Side-chain changes in a minibinder against antitoxin HicB

The starting design is a 70-residue minibinder that lays its second and third helices across strands, loops and a helix of its target, antitoxin HicB.

Target sequence: MKTVEVIVEHAGKNLSAYIEDAPVITVGNDMREIEDNMREAIELYLEDNSNPCEVLSGEFELKFKIDAATFINYYSNIFTKAALSRITGINERQLWHYAAGVHKPRRQQLEKIQKGIQALSKELSAINLL

Starting binder sequence: MRLPLESDDPEVQAAIDELQARLDGKDSVTEVMAVFAEFRREHPHAGEVVAAAYQQLRQEWRELRRQRRQ

Here is the predicted structure of the unmutated complex.
């Protein structure tokens, strides 16, 4: 089963998503809406197109990708740069540069961000409030 | 295709007008999606306009799908 990459980026306060090798785009307020809305957009495209792009033919799964700048800016309502620094191990100045688009993180820095947010997600999922 | 959007903000209205001009003569979901994809790429600052316009058209497309099933 092949994987179709969906690129997620800023749309002001919201997110937009697109597929590079197909004329399919959607928008949403959060990642859950983006996933639901992209699946709907693909269905509409396939209904409207009897001869679809190769990337969307056959069976496939979606993989949502987001760049560091978009991630940091979109989640700035939840995480300060200081908070992101603590969960990722990346200093605040560097996170600020990624958010501004001045520097793009290399693979290892992207892995630190990924690892940090995944570790936090796992920890939060295990918490039960009294 | 006609956008059901208007704004009192001249900058926002100008973006709506430009997007509308690109949508003129486009009738299919595929054509409309391609216009949005190109417009968004060329005008990265217009994300709120794109989001608002796309949400309105999605409702229209959902209604059309429902009518076709009936």
């Amino acid at each position: 089963m092949k994987t179709v990459e969906v690129i997620v980026e800023h749309a002001g306060k919201n997110l937009s998503a697109y597929i590079e090798d197909a004329p399919v785009i959607t928008v949403g307020n959060d990642m859950r809406e983006i996933e639901d809305n992209m699946r709907e957009a693909i269905e509409l495209y396939l209904e409207d197109n009897s001869n679809p792009c190769e990337v969307l033919s056959g069976e496939f799964e979606l993989k949502f990708k987001i760049d560091a700048a978009t991630f940091i800016n979109y989640y700035s309502n939840i995480f300060t740069k200081a908070a992101l620094s603590r969960i990722t191990g990346i200093n605040e100045r560097q996170l600020w540069h990624y958010a501004a688009g001045v520097h793009k993180p290399r693979r290892q820095q992207l892995e630190k961000i990924q690892k940090g947010i995944q570790a936090l997600s796992k920890e939060l999922s295990a918490i039960n409030l009294l | 295709m006609r956008l059901p959007l208007e704004s009192d903000d001249p900058e926002v209205q100008a973006a709506i007008d430009e997007l509308q001009a690109r949508l003129d003569g486009k009738d299919s979901v595929t054509e409309v999606m391609a216009v949005f994809a190109e417009f968004r790429r060329e005008h990265p600052h217009a994300g709120e306009v794109v989001a608002a316009a796309y949400q309105q058209l999605r409702q229209e497309w959902r209604e059309l799908r429902r009518q076709r099933r009936q």

Binder Tyr54 lies along the target strand from Ile25 to Val27. To one side, binder Arg40 pairs with target Glu9; to the other, binder Arg62 and Arg65 meet glutamates on the target helix. All structures and binding effects here are computed rather than measured, and may be mistaken. Each step changes the working design, the best binder so far, and is judged against it.

The first change, Val50Phe, replaces a valine with no stable hold on the target. For predicted binding, it is beneficial, and it is kept. The ring rests against target Ser16, Ile25 and Val27, probably covering a largely nonpolar patch beyond valine's reach.

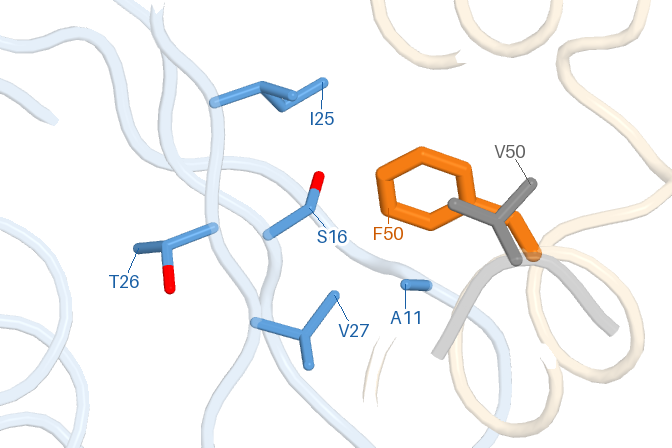
Val50Phe near target Ser16, Ile25 and Val27, with the old side chain gray, the new orange and target residues blue. Only one of the repeated predictions is pictured each time, with dashes for its possible hydrogen bonds; the discussion ignores those that don't recur across predictions.

Glu48Asp shortens a side chain that only grazes target Ala11, Gly12 and Lys13. The bottom line is improved predicted binding, and the change stays. Aspartate sits against target Gly12 and hydrogen bonds to the Lys13 backbone, perhaps holding this loop at less cost in flexibility.

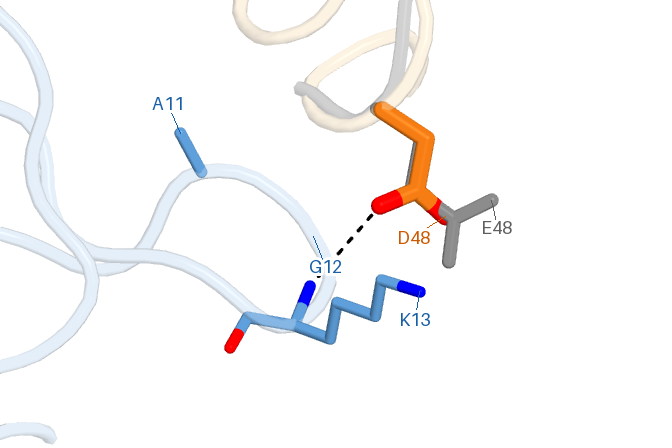
Glu48Asp beside target Ala11, Gly12 and Lys13.

Asp48Glu+Tyr54Ser reverses that change and removes the ring covering target Ile25 to Val27. Introducing the pair greatly decreases predicted affinity, and it is dropped. Hydrogen bonds to the target backbone at Lys13 and Ile25 disappear, and serine reaches only Val27. Both losses plausibly contribute.

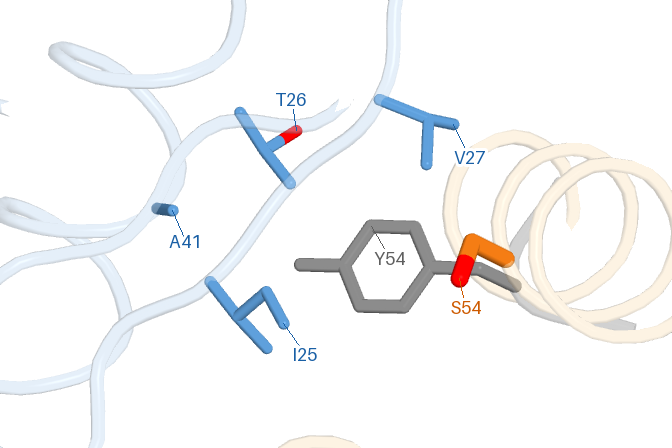
Tyr54Ser beside target Ile25, Thr26 and Val27.

Ser28Lys+Met33Val alters a serine brushing target Asp48 and a methionine resting on target Val24 and Tyr45. If both are introduced, binding is expected to weaken sharply, so neither stays. No reliable bound arrangement emerges, leaving no contacts to explain the result.

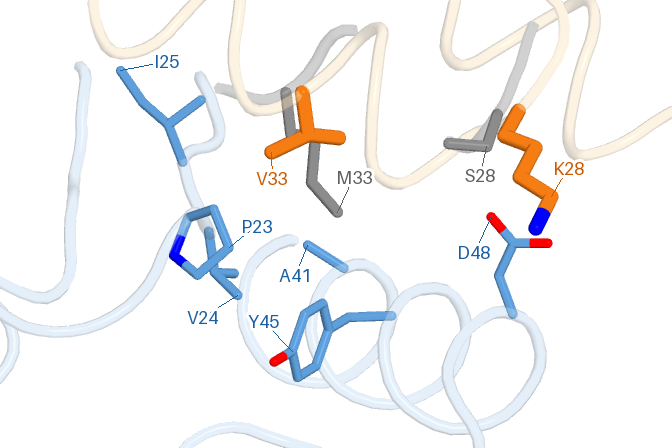
Ser28Lys+Met33Val with target Val24, Tyr45 and Asp48.

In Gly47Ser+Arg58Lys, the glycine skims target Ala11 and Gly12, while the arginine hydrogen bonds to target Asn37 and pairs with Glu40. Applied to the working design, the pair strongly disfavors modelled binding and is set aside. Lysine keeps the hydrogen bond but loses the salt bridge. Serine bonds to the target Gly12 backbone while binder Asp48 loses its own backbone bond, suggesting a disturbed fit at the loop.

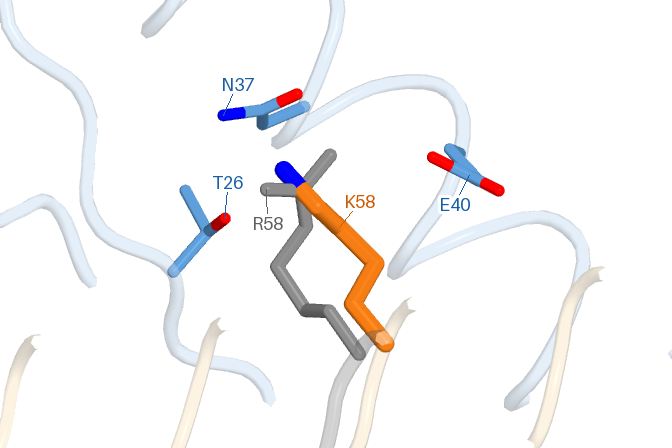
Arg58Lys near target Thr26, Asn37 and Glu40.

Arg58Ser, alone, cuts back the same partner of target Asn37 and Glu40. For predicted binding, it is essentially inconsequential, and arginine stays. Serine makes no lasting contact, so the salt bridge appears dispensable. That casts suspicion on Gly47Ser in the previous step, without isolating it.

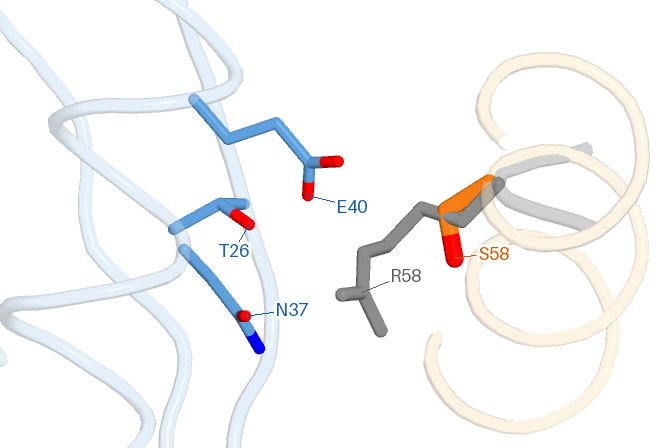
Arg58Ser near target Thr26, Asn37 and Glu40.

Gln55Arg+Gln67Ala replaces one glutamine lying on target Val27 and another without a regular target partner. The result is improved predicted binding, and both are carried forward. Arginine retains the Val27 contact and adds hydrogen bonds to target Asn14 and Asn29, while alanine remains unengaged. The new bonds are a plausible cause, though the changes are not tested separately.

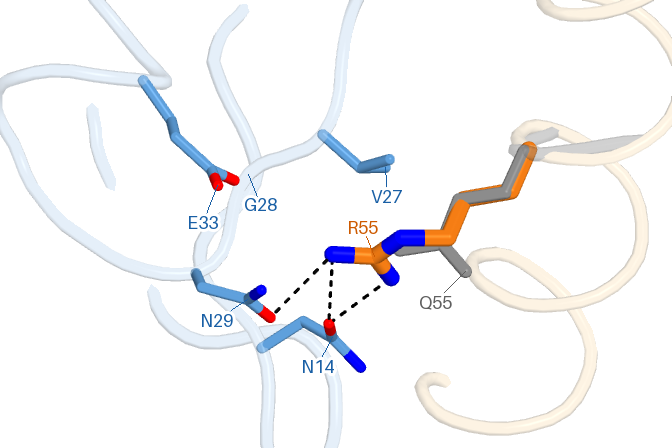
Gln55Arg among target Asn14, Val27 and Asn29.

Arg40Leu+Asp48Glu changes the arginine that engages target Glu9 and the His10 backbone, and the aspartate bonded to target Lys13. Introducing them lowers computed affinity greatly, and they are discarded. Glutamate keeps the backbone bond and adds a bond to target Asn14, but leucine touches only target Ile25. Losing arginine's polar contacts may outweigh anything gained.

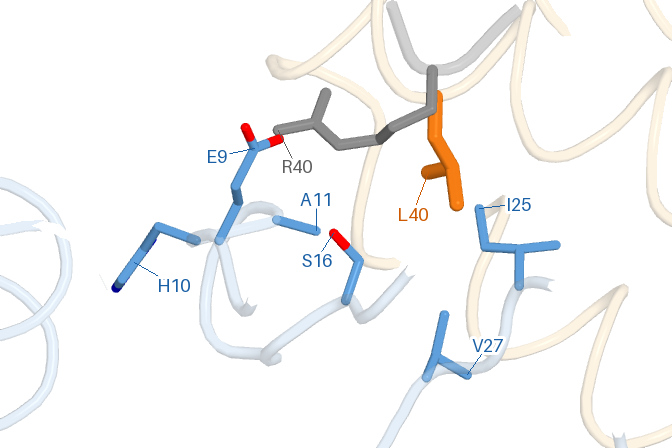
Arg40Leu with target Glu9, His10 and Ile25.

Asp48Met+Ala51Gly replaces that same aspartate and an alanine resting on target Asn14. If they are introduced, binding is predicted to weaken greatly, so the working design stands. Methionine merely brushes target Ala11, and glycine target Val27. The lost backbone bond and glycine's tendency to loosen helices could both matter.

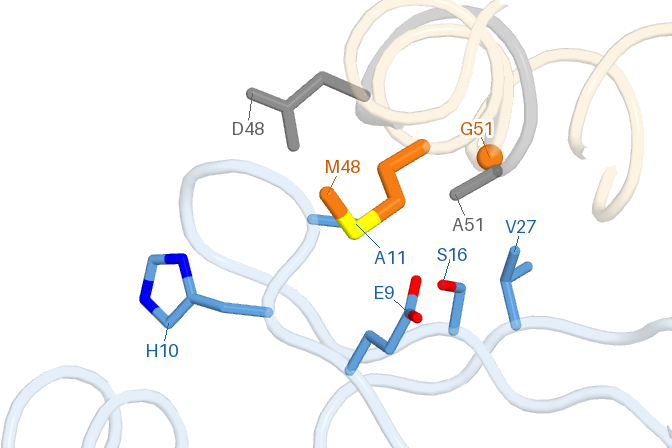
Asp48Met+Ala51Gly near target Ala11 and Val27, with the old binder laid onto the new pose.

Met33Ile+Tyr54His alters the methionine on target Val24 and Tyr45 and the tyrosine along the target strand. Applied to the working design, the pair strongly disfavors predicted binding and is dropped. Histidine preserves tyrosine's contacts, whereas isoleucine trades methionine's for target Pro23. A branched side chain may fit poorly at binder position 33, though the smaller ring at 54 could also cost something.

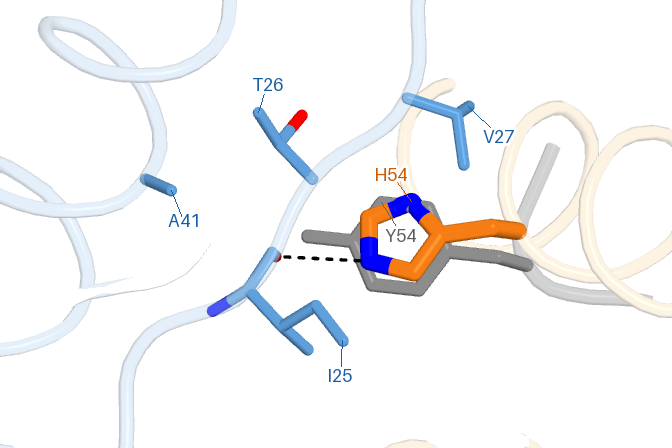
Tyr54His beside target Ile25, Thr26 and Val27.

Val29Lys+Phe50Trp changes a valine on target Leu44 and the ring over target Ala11, Ser16, Ile25 and Val27. For modelled binding, the pair makes little difference and is not adopted. Both new residues keep those contacts, and the backbone of the lysine bonds to target Asp48. The strand patch seems to accept either aromatic ring.

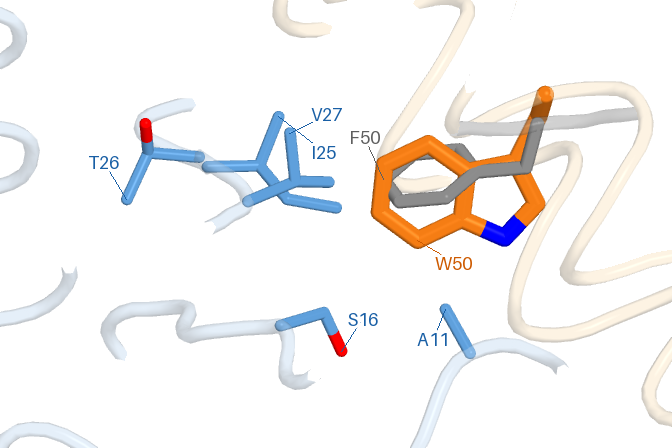
Phe50Trp with target Ala11, Ser16, Ile25 and Val27.

Arg55Phe replaces the arginine bridging target Asn14 and Asn29. The bottom line is poorer predicted binding, so arginine remains. The ring lies against target Asn14, Val27 and Gly28 but cannot supply the hydrogen bonds, which suggests that they matter beyond packing alone.

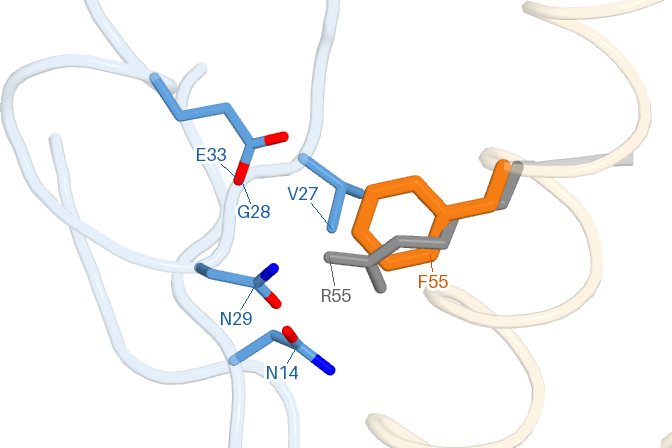
Arg55Phe among target Asn14, Val27, Gly28 and Asn29.

Phe50Ile+Arg55Leu exchanges both the ring on the target strands and that bridging arginine. Introducing the pair decreases predicted affinity steeply, and neither is kept. Isoleucine makes no sustained contact, and leucine touches only target Val27. The losses of aromatic packing and hydrogen bonding probably add together.

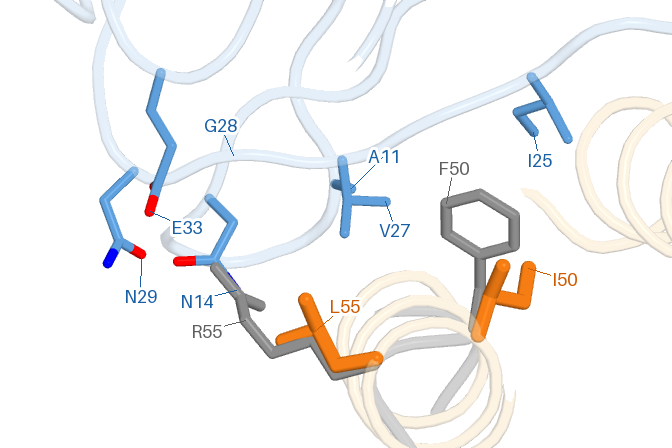
Phe50Ile+Arg55Leu with target Asn14, Ile25, Val27 and Asn29.

Ala37Met+Leu57Ile changes an alanine touching target Ile25 and a leucine with no settled target contact. If both are introduced, binding is expected to improve, and they join the working design. Methionine spreads over target Tyr18, Pro23, Val24 and Ile25, while isoleucine finds no partner. Fuller hydrophobic packing is a likely reason, although an indirect effect of Leu57Ile remains possible.

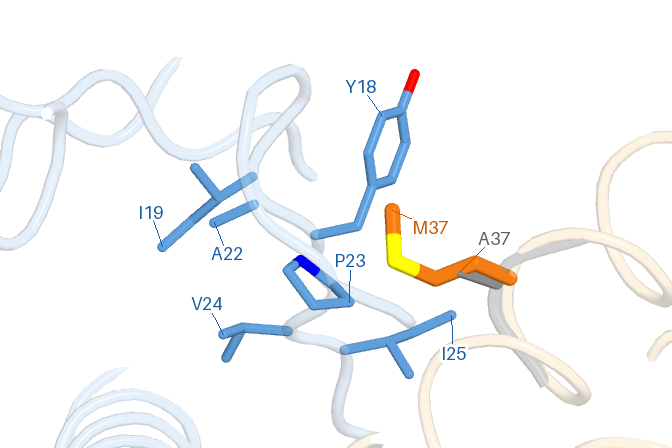
Ala37Met beside target Tyr18, Pro23, Val24 and Ile25.

Met37Phe puts a ring in place of the methionine on that patch. Applied to the working design, it is about neutral for predicted binding, and methionine stays. The ring contacts target Tyr18 and Pro23 but not Val24 or Ile25; its broad face may compensate.

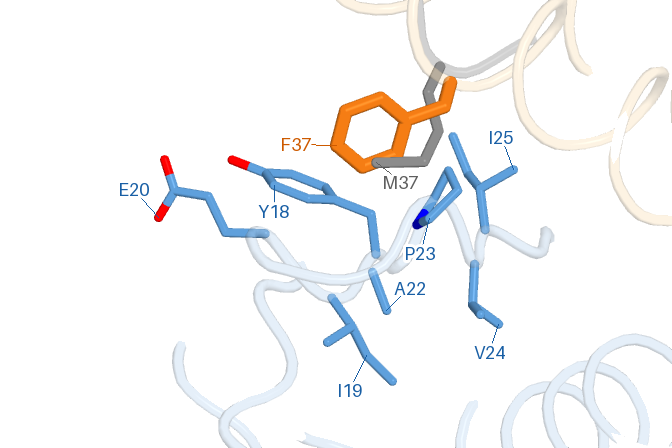
Met37Phe beside target Tyr18, Pro23, Val24 and Ile25.

Met33Phe+Ala34Arg replaces a methionine now touching target Pro23, Val24, Ile25 and Ala41, and an alanine just reaching Pro23. For computed binding, the pair is of little consequence and is left out. Phenylalanine keeps the same partners and arginine leans on target Pro23, so the packing is probably equivalent.

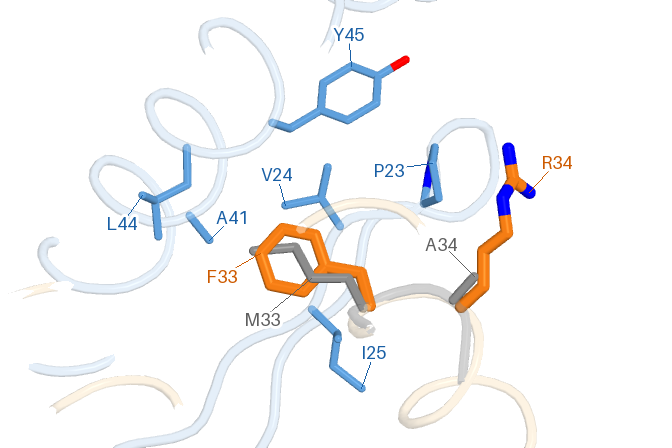
Met33Phe+Ala34Arg with target Pro23, Val24, Ile25 and Ala41.

Val29His+Tyr54Gln changes the valine against target Leu44 and Asp48 and the tyrosine over target Ile25 to Val27. The result is much poorer predicted binding, and the pair is rejected. Histidine still touches target Leu44. Glutamine keeps the backbone bond to target Ile25 but no longer packs against it, and binder Met33 loses much of its packing. The hydrogen bond alone may not replace tyrosine, though histidine's share is unknown.

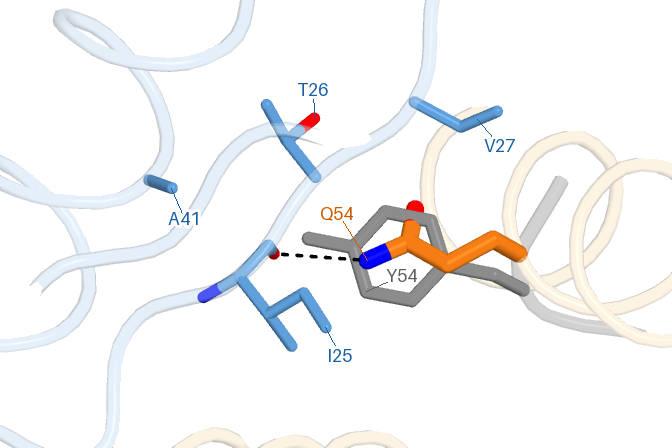
Tyr54Gln beside target Ile25, Thr26 and Val27.

The best design overall carries Ala37Met+Glu48Asp+Val50Phe+Gln55Arg+Leu57Ile+Gln67Ala. It is predicted to bind far better than the start, with a confidently modelled interface.

Final binder sequence: MRLPLESDDPEVQAAIDELQARLDGKDSVTEVMAVFMEFRREHPHAGDVFAAAYRQIRQEWRELRRARRQ

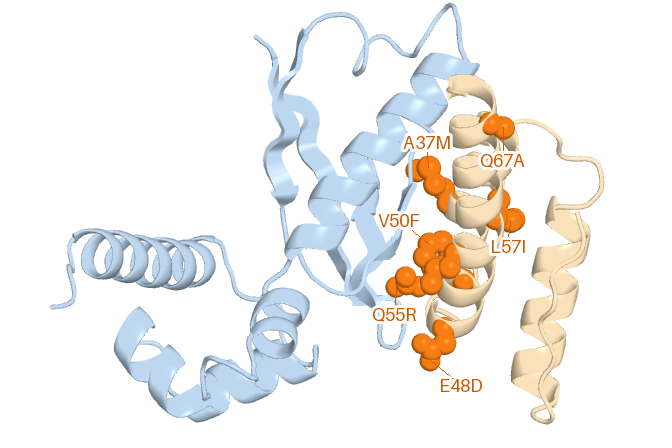
The final complex, with the target pale blue, the binder pale orange and side chains that differ from the start as orange spheres.

Against HicB, the predictions favor a hydrophobic center with polar edges. In the center, the binder does best with an aromatic ring at 50 and tyrosine at 54 over the target strands, and with methionine or phenylalanine at 33 and 37 near target Pro23. At the edges, the favored binder residues are Asp48 for the loop backbone, Arg55 for target Asn14 and Asn29, and probably Arg40 for target Glu9. Binder Arg58 appears dispensable, while the contacts of binder Thr30, Trp61, Arg62 and Arg65 with the target helix remain untested. The predictions argue against a nonpolar residue at binder position 55. On the weaker evidence of paired changes, they also argue against nonpolar residues at 40 and 48, valine or isoleucine at 33, isoleucine at 50, serine at 47, glycine at 51 and smaller substitutes for Tyr54.